# Mutating a minibinder against a Leucobacter lipoprotein

The surface that the binder covered on this Leucobacter lipoprotein consisted mostly of β-strands, with hydrophobic and small polar side chains along the strands and several acidic ones in the adjoining loops.

Target sequence: MTKTFRANRLAAAAGIALLLGVGLSGCQATANSNTPKGLPAAVVTVQGEVSNEASPDKNNWSYTVEVADEKAQKEAITKLKDNGFTVLGEAEADGRKTYSLTNEKEKINATVVLAKEGKKFLVIYNVIKL

Starting minibinder, 84 residues: SKIVKVDDDMDIDKVPFKSKKTKVILLILIAKYITKIVLGNIIPSKEDKIEFFKSPSMVLSDDPKDIKKAKKLFKKMKKIVENQ

Computed backbone of the complex, before any changes:
Amino acid sequence: MTKTFRANRLAAAAGIALLLGVGLSGCQATANSNTPKGLPAAVVTVQGEVSNEASPDKNNWSYTVEVADEKAQKEAITKLKDNGFTVLGEAEADGRKTYSLTNEKEKINATVVLAKEGKKFLVIYNVIKL
Amino acid sequence: SKIVKVDDDMDIDKVPFKSKKTKVILLILIAKYITKIVLGNIIPSKEDKIEFFKSPSMVLSDDPKDIKKAKKLFKKMKKIVENQ
């Protein structure tokens, strides 16, 4: 069904990304201010409502972004590629596309799933700092 | 870098996942099942959920013990998802 947004049972651990002082937008590509705390700045996240945040340790982040349409889902991949990520592999199954990407310079691996839940367009990020 | 295409029918028990190409395959499979857990009405234990989210790091490790653990976690995720 549409809202599998169960992040509230984990909300204390992950928290919503804070929109903090503009001075923190830093020396890398512009980070999405809605992303989980501590996410590497190189992981440029598409604009949208962030949910299901989890960070089980300082090197792992998982979060979901609700975006406007399929074009915005594709933009998520383009934004990463434009910011130093290379697509290492992809698959399509169950109506979902999955991309494995790496940023070798920053030592980051990202796995991004483009999914549709009812009428909602989702981009699901799983990020690992190596 | 080459794009690796992945099929869900792969029998992971027969693959050691030591090469970059095969590691990418397992990462994609894990992401598929993590997504099903996140989007589904599936509530694994807190301890299991932490391990599931760490499993991609285990795949990227050079330690065969970490790869073996990632494969076990993947099978556990798959079982949980498929028993819904």
């Amino acid at each position: 069904m549409t809202k599998t947004f169960r992040a509230n049972r984990l909300a204390a651990a992950a928290g919503i990304a804070l929109l903090l002082g503009v001075g923190l937008s830093g020396c890398q590509a512009t980070a999405n201010s809605n992303t989980p705390k501590g996410l590497p700045a190189a992981v440029v996240t598409v604009q949208g409502e962030v949910s299901n945040e989890a960070s089980p340790d300082k090197n792992n982040w998982s979060y979901t972004v609700e975006v406007a349409d399929e074009k915005a889902q594709k933009e998520a991949i383009t934004k990463l590629k434009d910011n130093g990520f290379t697509v290492l592999g992809e698959a399509e199954a169950d109506g979902r596309k999955t991309y494995s990407l790496t940023n070798e310079k920053e030592k980051i691996n990202a796995t991004v799933v483009l999914a549709k839940e009812g009428k909602k367009f989702l981009v699901i990020y799983n990020v690992i700092k190596l | 870098s080459k794009i690796v295409k992945v099929d869900d029918d792969m029998d992971i028990d027969k693959v050691p996942f030591k090469s970059k190409k095969t590691k990418v395959i397992l990462l994609i499979l894990i992401a598929k099942y993590i997504t099903k857990i996140v989007l589904g009405n599936i509530i694994p234990s807190k301890e299991d959920k932490i391990e599931f989210f760490k499993s991609p790091s285990m795949v990227l490790s050079d330690d065969p013990k970490d790869i073996k653990k990632a494969k076990k976690l993947f099978k556990k995720m798959k079982k949980i998802v498929e028993n819904q």

The binder met this surface with an N-terminal loop and two helices. All structures and binding outcomes here were computer predictions, not measurements. Each mutant was made from the current lead, the best binder up to that point, and compared with it. Mutations were carried forward only when a mutant became the lead.

## Val24→Asp

Val24, in the binder's first helix, rested against target Leu88. The complex with the Val24→Asp mutant was predicted to be far looser than with the starting design. No reliable binding pose emerged, possibly because a carboxylate was costly to bury beside leucine.

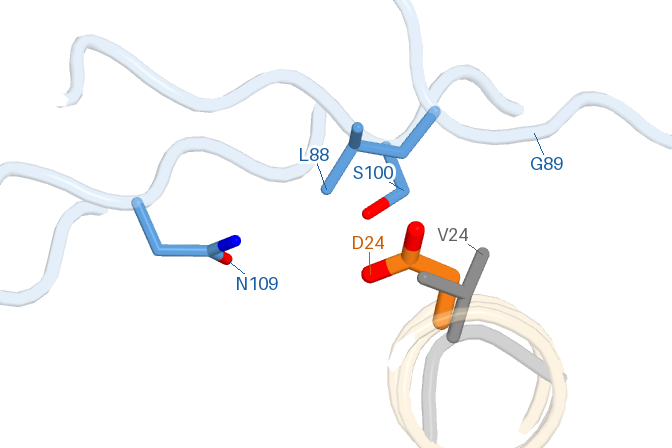
Val24→Asp overlaid on the earlier pose near target Leu88, with the old side chain gray, the new one orange and target residues blue. Here and below, any dashes link polar atoms that lie close in one sampled model; the text goes by what most predictions agree on, which may be fewer bonds.

## Pro56→Asp

The binder's Pro56, in the second helix, lay against target Ile128. Pro56→Asp probably improved binding, according to the prediction, and this mutant became the current lead. Aspartate touched the same residue, so the contacts did not explain the gain.

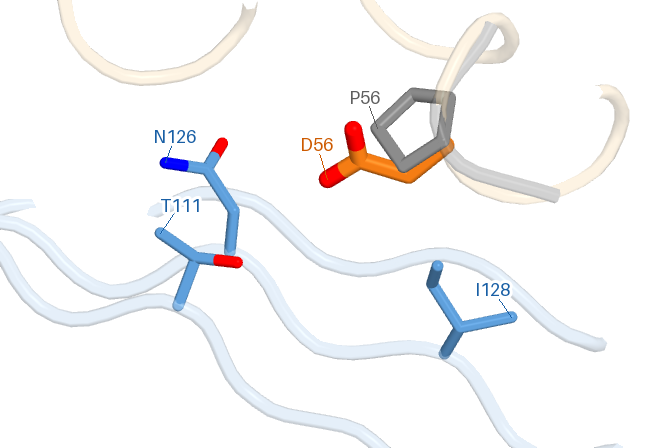
Pro56→Asp beside target Thr111, Asn126 and Ile128.

## Ile3→Thr, Asp8→Glu and Ile28→Val

In the binder's loop, Ile3 touched target Val87, Gly89 and Glu90, while Asp8 touched target Ala93 near Asp94. Ile28, in the first helix, covered target Gly89, Glu90, Thr98 and Ser100. With all three mutations, affinity was expected to fall sharply.

Thr3 lost Val87, Val28 kept only Thr98, and Glu8 lost Ala93 while staying near the like-charged Asp94. Trimming two isoleucines plausibly loosened the packing, though no single mutation could be blamed.

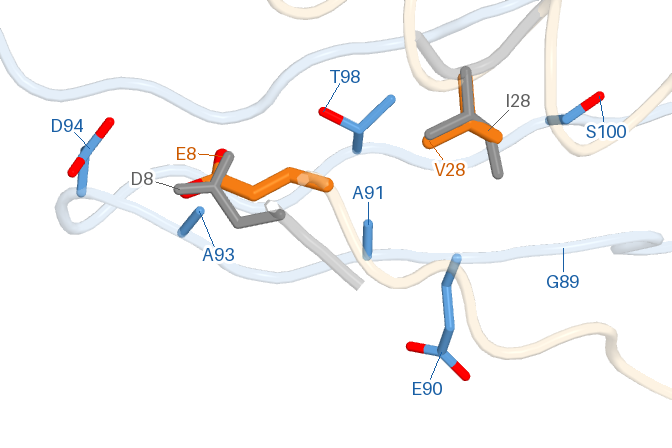
Ile28→Val and Asp8→Glu with target Glu90, Ala93, Asp94 and Thr98.

## Val6→Asn

Val6, in the binder's loop, formed a backbone-to-backbone hydrogen bond with target Glu90. The modelled complex bearing Val6→Asn was much looser than that of the current lead.

Asn6 made no lasting contact, binder Val4 lost its backbone bond to target Leu88, and binder Ile3 lost target Val87 and Gly89. Valine favors extended backbones, so it may have held the loop in shape to pair with the target strand.

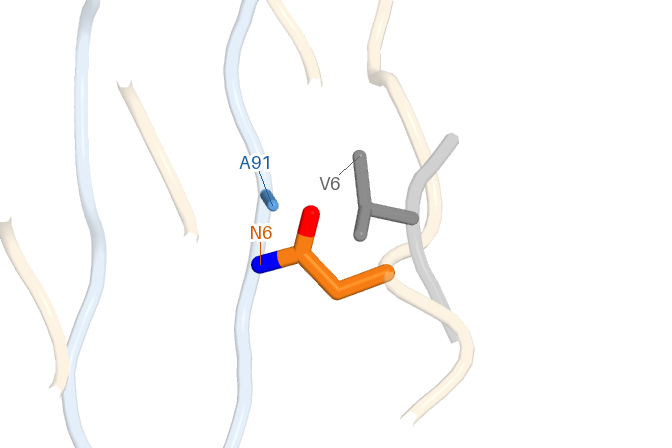
Val6→Asn near target Ala91, with the old binder overlaid on the new pose.

## Lys54→Glu

Lys54, in the second helix, leaned on the target's loop residues Pro56 and Asp57. Lys54→Glu was predicted to impair binding. Glutamate gave up that packing and placed a negative charge near Asp57, which suggested repulsion.

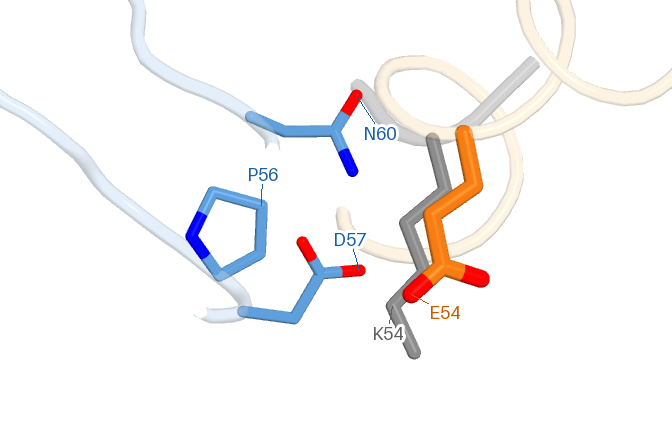
Lys54→Glu facing target Pro56, Asp57 and Asn60.

## Leu39→Phe

Leu39, in the first helix, nestled among target Glu117, Leu122 and Ile124. With phenylalanine there, computed affinity dropped steeply.

The ring kept those partners and added target Thr64, while binder Val38 lost target Asn52. The extra bulk may have displaced the helix: touching more residues did not mean a better fit.

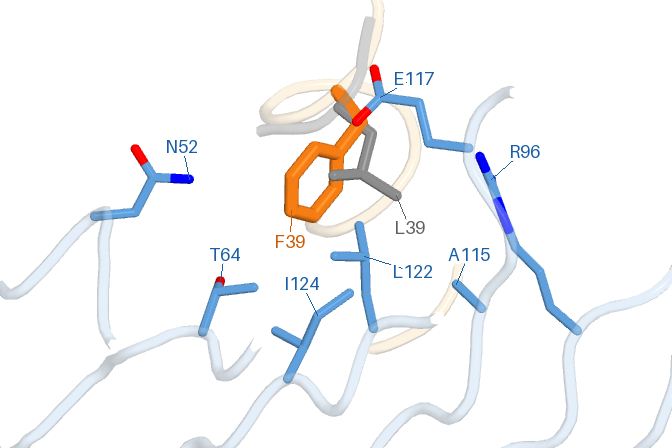
Leu39→Phe among target Thr64, Glu117, Leu122 and Ile124.

## Lys32→Ile

Lys32, in the first helix, only grazed target Ala93 and Asp94. The complex bearing Lys32→Ile was predicted to be tighter, and the mutation joined Pro56→Asp in the current lead.

Isoleucine lightly touched target Ala91, Ala93 and Thr98. Elsewhere, binder Lys20 gained a salt bridge to target Glu104, and binder Val38 lost target Asn52. A compact, β-branched side chain may have suited this patch of small residues.

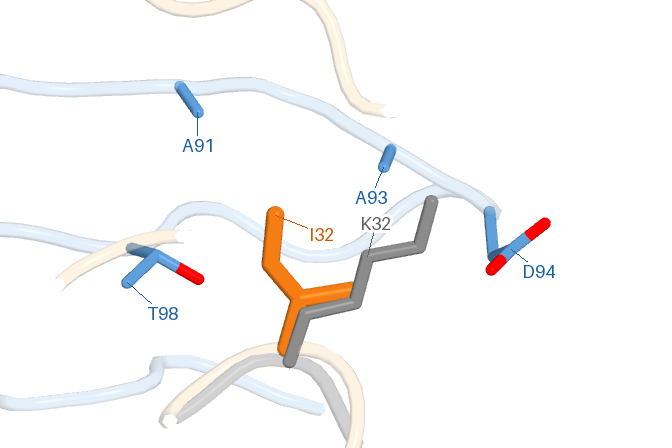
Lys32→Ile near target Ala91, Ala93, Asp94 and Thr98.

## Ile32→Leu

The newly installed Ile32 skimmed target Ala91, Ala93 and Thr98. Ile32→Leu greatly impaired predicted binding. Leucine made the same light contacts, which left the loss unexplained. Since the two side chains are isomers, shape presumably mattered more than hydrophobicity alone.

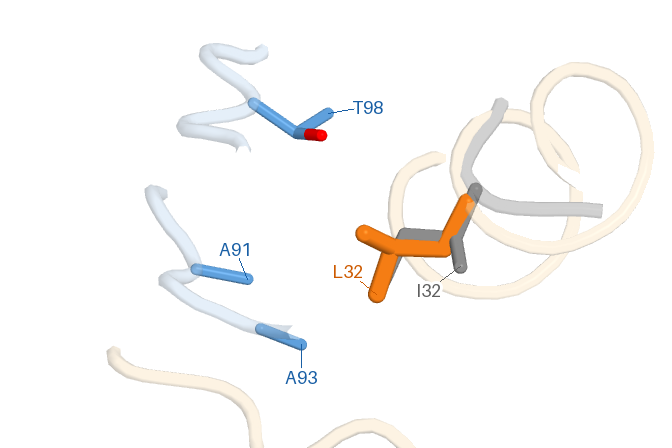
Ile32→Leu beside target Ala91, Ala93 and Thr98.

## Ala31→Met, Ile50→Lys and Phe53→His

Ala31, in the first helix, touched target Thr111. In the second, Ile50 brushed target Pro56 and Phe53 lay against target Ser62. With all three mutations, affinity was expected to hold about steady, and the lead was unchanged.

Met31 extended to target Thr98, Val113, Ile124 and Asn126, His53 hydrogen-bonded to Ser62, and Lys50 had no stable contact. Gains and losses may have cancelled, or each mutation may have mattered little.

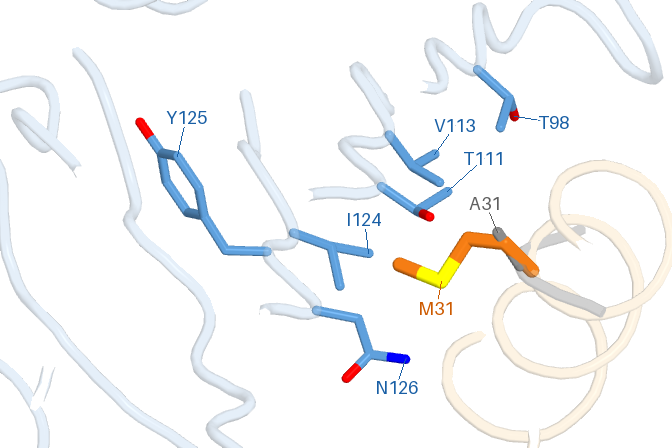
Ala31→Met with target Thr98, Thr111, Val113, Ile124 and Asn126.

## Leu39→Asn

In the current lead, Leu39 sat against target Glu117 and Ile124. The complex with the Leu39→Asn mutant was computed to be far looser. Asparagine kept only a faint contact with Ile124. Together with the phenylalanine result, this suggested a need for a nonpolar side chain of about leucine's size.

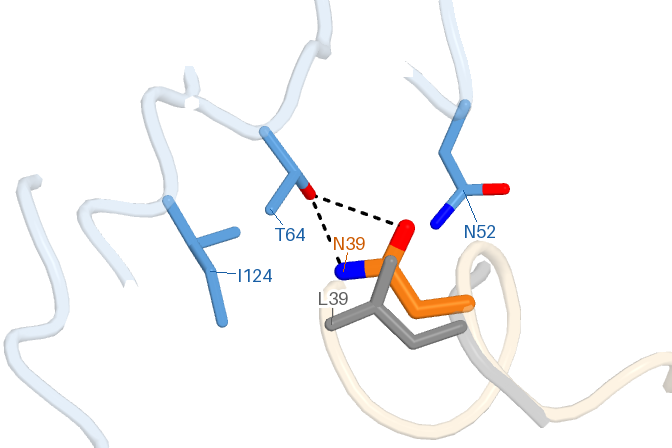
Leu39→Asn near target Asn52, Thr64 and Ile124, with the old binder overlaid on the new pose.

## Ile28→Met

Binder Ile28 spanned target Gly89, Glu90, Thr98 and Ser100. Ile28→Met probably weakened binding, by the model's estimate. Methionine kept all these partners, and binder Ile32 settled against target Ala93, so lost contacts were not the explanation. A more flexible side chain may have cost more to hold in place.

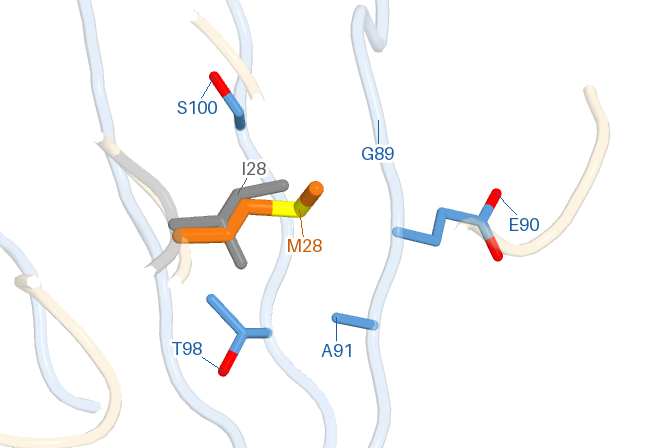
Ile28→Met over target Gly89, Glu90, Thr98 and Ser100.

## Ile3→Leu, Asp8→Glu and Val24→Lys

Binder Ile3 lay along target Val87, Gly89 and Glu90, while Asp8 touched target Ala93 and Val24 touched target Leu88. With the three replaced, predicted affinity fell a long way.

Leu3 kept only Glu90, whereas Glu8 and Lys24 retained their predecessors' partners. Binder Lys20 lost its salt bridge, and binder Ile28 lost target Glu90. Poorer loop packing or a charge beside Leu88 could have been responsible.

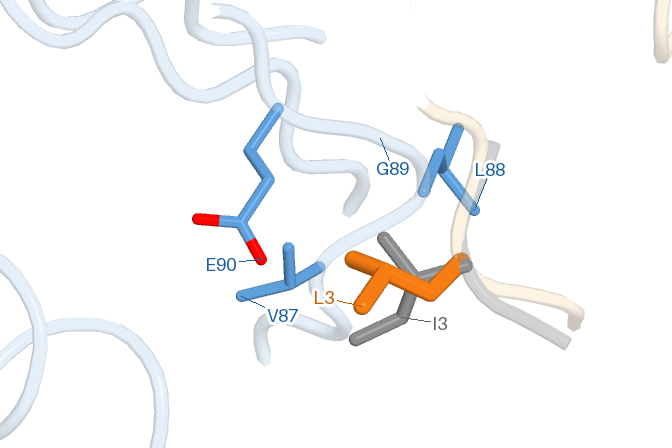
Ile3→Leu along target Val87, Leu88, Gly89 and Glu90.

## Lys20→Arg

Lys20, in the first helix, touched target Leu88 and formed a salt bridge with target Glu104. The modelled complex bearing Lys20→Arg was about as tight as that of the current lead, which stayed in place. Arginine preserved both interactions, so either positive side chain seemed to serve.

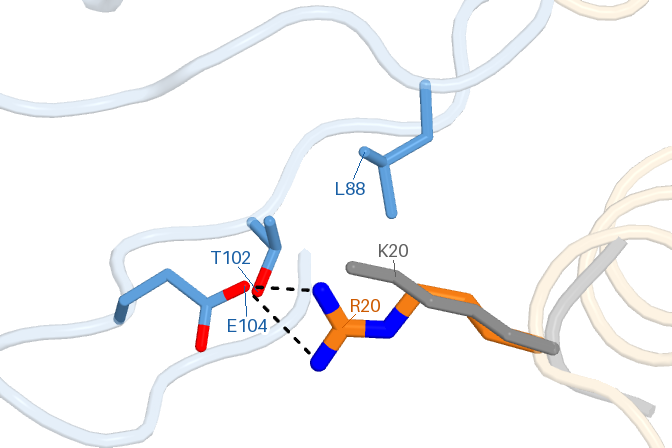
Lys20→Arg with target Leu88, Thr102 and Glu104.

## Lys54→Arg

Binder Lys54 rested on target Pro56. Lys54→Arg was predicted to make little difference to binding and was not kept.

Arginine hydrogen-bonded to the backbone of target Pro56 and formed a salt bridge with target Asp57. Such polar bonds compete with water, which may explain why they added little even though a negative charge here had been unfavorable.

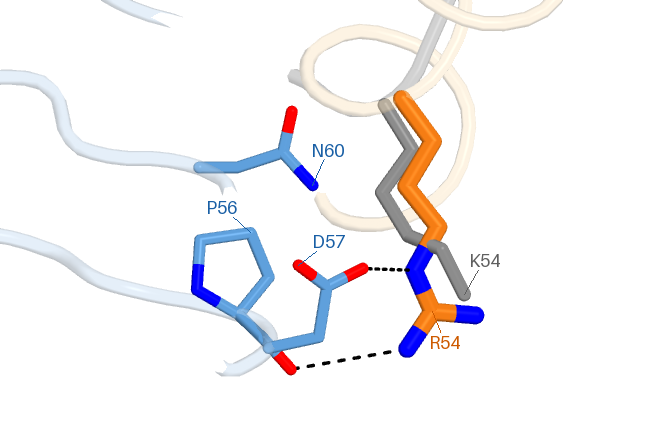
Lys54→Arg beside target Pro56, Asp57 and Asn60.

## Ile28→Ser, Lys36→Leu and Lys54→His

Binder Ile28 covered the patch around target Thr98, Lys36 in the first helix paired with target Asp94, and Lys54 touched target Pro56. For a binder carrying all three mutations, affinity was expected to plunge.

The mutant could not be placed on the target with confidence. Removing a hydrophobic anchor and a salt bridge together was a plausible cause, but their effects could not be separated.

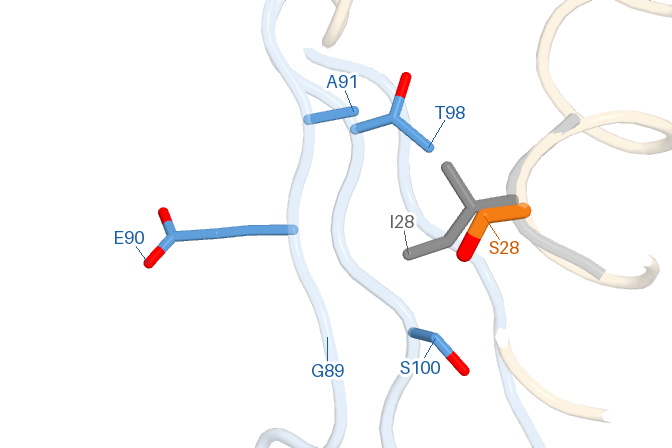
Ile28→Ser overlaid on the earlier pose near target Gly89, Glu90, Thr98 and Ser100.

## Leu60→Val

Leu60, in the second helix, fitted against target Asn109, Ile128 and Leu130. The complex with the Leu60→Val mutant was predicted to be much looser, and its pose was uncertain. Valine is shorter and less suited to helices, so it may have failed to reach this largely hydrophobic patch or unsettled the helix.

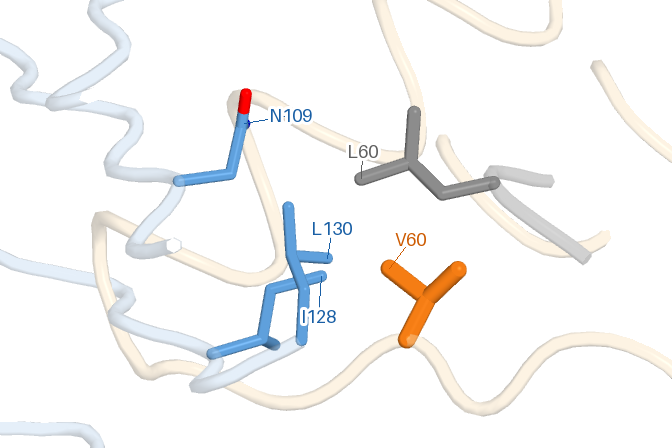
Leu60→Val overlaid on the earlier pose beside target Asn109, Ile128 and Leu130.

## Ala31→Leu, Lys36→His and Leu39→Lys

Along the first helix, Ala31 touched target Thr111, Lys36 paired with target Asp94, and Leu39 met target Glu117 and Ile124. Together, the mutations severely impaired computed binding.

No dependable pose was found. Placing a charge at the already sensitive position 39 was one likely contributor, and weakening the salt bridge was another.

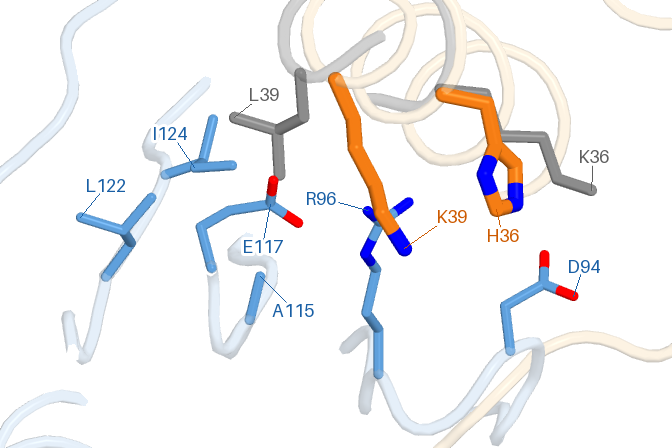
Leu39→Lys and Lys36→His overlaid on the earlier pose near target Asp94, Glu117 and Ile124.

## Asp8→Glu, Ile34→Arg and Asp48→Glu

Binder Asp8 touched target Ala93 near Asp94, while Ile34 in the first helix and Asp48 in the second had no lasting target contact. With these three mutations, affinity was expected to rise, and the mutant became the current lead.

Arg34 reached target Asn126, and binder Ile32 packed more closely against target Ala93. Glu8 kept the same neighbors, including the like-charged Asp94, and Glu48 made no steady contact. The arginine may have helped, but no mutant tested it alone.

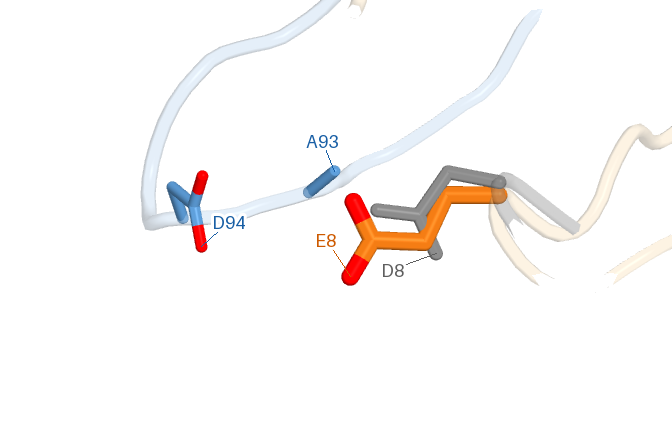
Asp8→Glu next to target Ala93 and Asp94.

## Asp8→Glu, Lys32→Ile, Ile34→Arg, Asp48→Glu and Pro56→Asp together

The best design overall carried these five mutations. It was predicted to bind far better than the starting design, and its interface was modelled with confidence.

Final sequence: SKIVKVDEDMDIDKVPFKSKKTKVILLILIAIYRTKIVLGNIIPSKEEKIEFFKSDSMVLSDDPKDIKKAKKLFKKMKKIVENQ

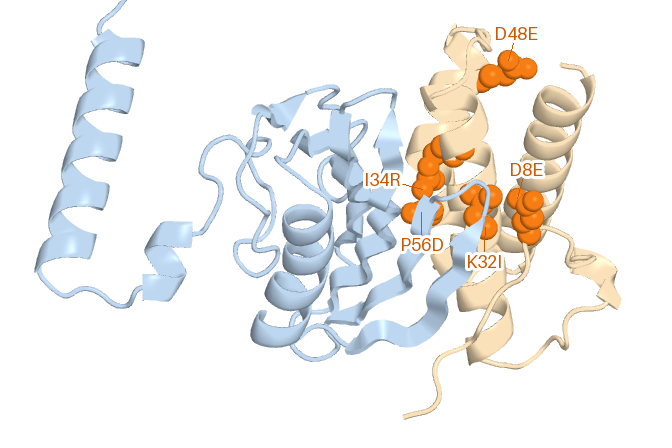
The final complex, with the target pale blue, the binder pale orange and the side chains that differ from the start as orange spheres.

## What this target wanted from a binder

The predictions favored a binder loop paired with target Leu88 and Glu90 through the backbones of Val4 and Val6, with Ile3 packed alongside. On the helices, they favored closely fitted aliphatic side chains: Val24 on target Leu88, Ile28 over target Gly89 and Thr98, Ile32 by target Ala93, Leu39 on target Ile124, and Leu60 against target Ile128 and Leu130.

Around these anchors, the preferred design set Lys20 against target Glu104 and Lys36 against target Asp94, although Lys36 was never changed alone. Lysine and arginine served about equally at binder positions 20 and 54. Aspartate was favored over proline at position 56, while Glu8, Arg34 and Glu48 were supported only as a group.

The predictions argued against negative charge near target Leu88 or Asp57, asparagine at binder positions 6 and 39, and a shorter side chain at 60. Even hydrophobic swaps, such as methionine at 28, leucine at 32 and phenylalanine at 39, lowered predicted affinity, so these positions appeared to need a particular shape as well as a nonpolar surface.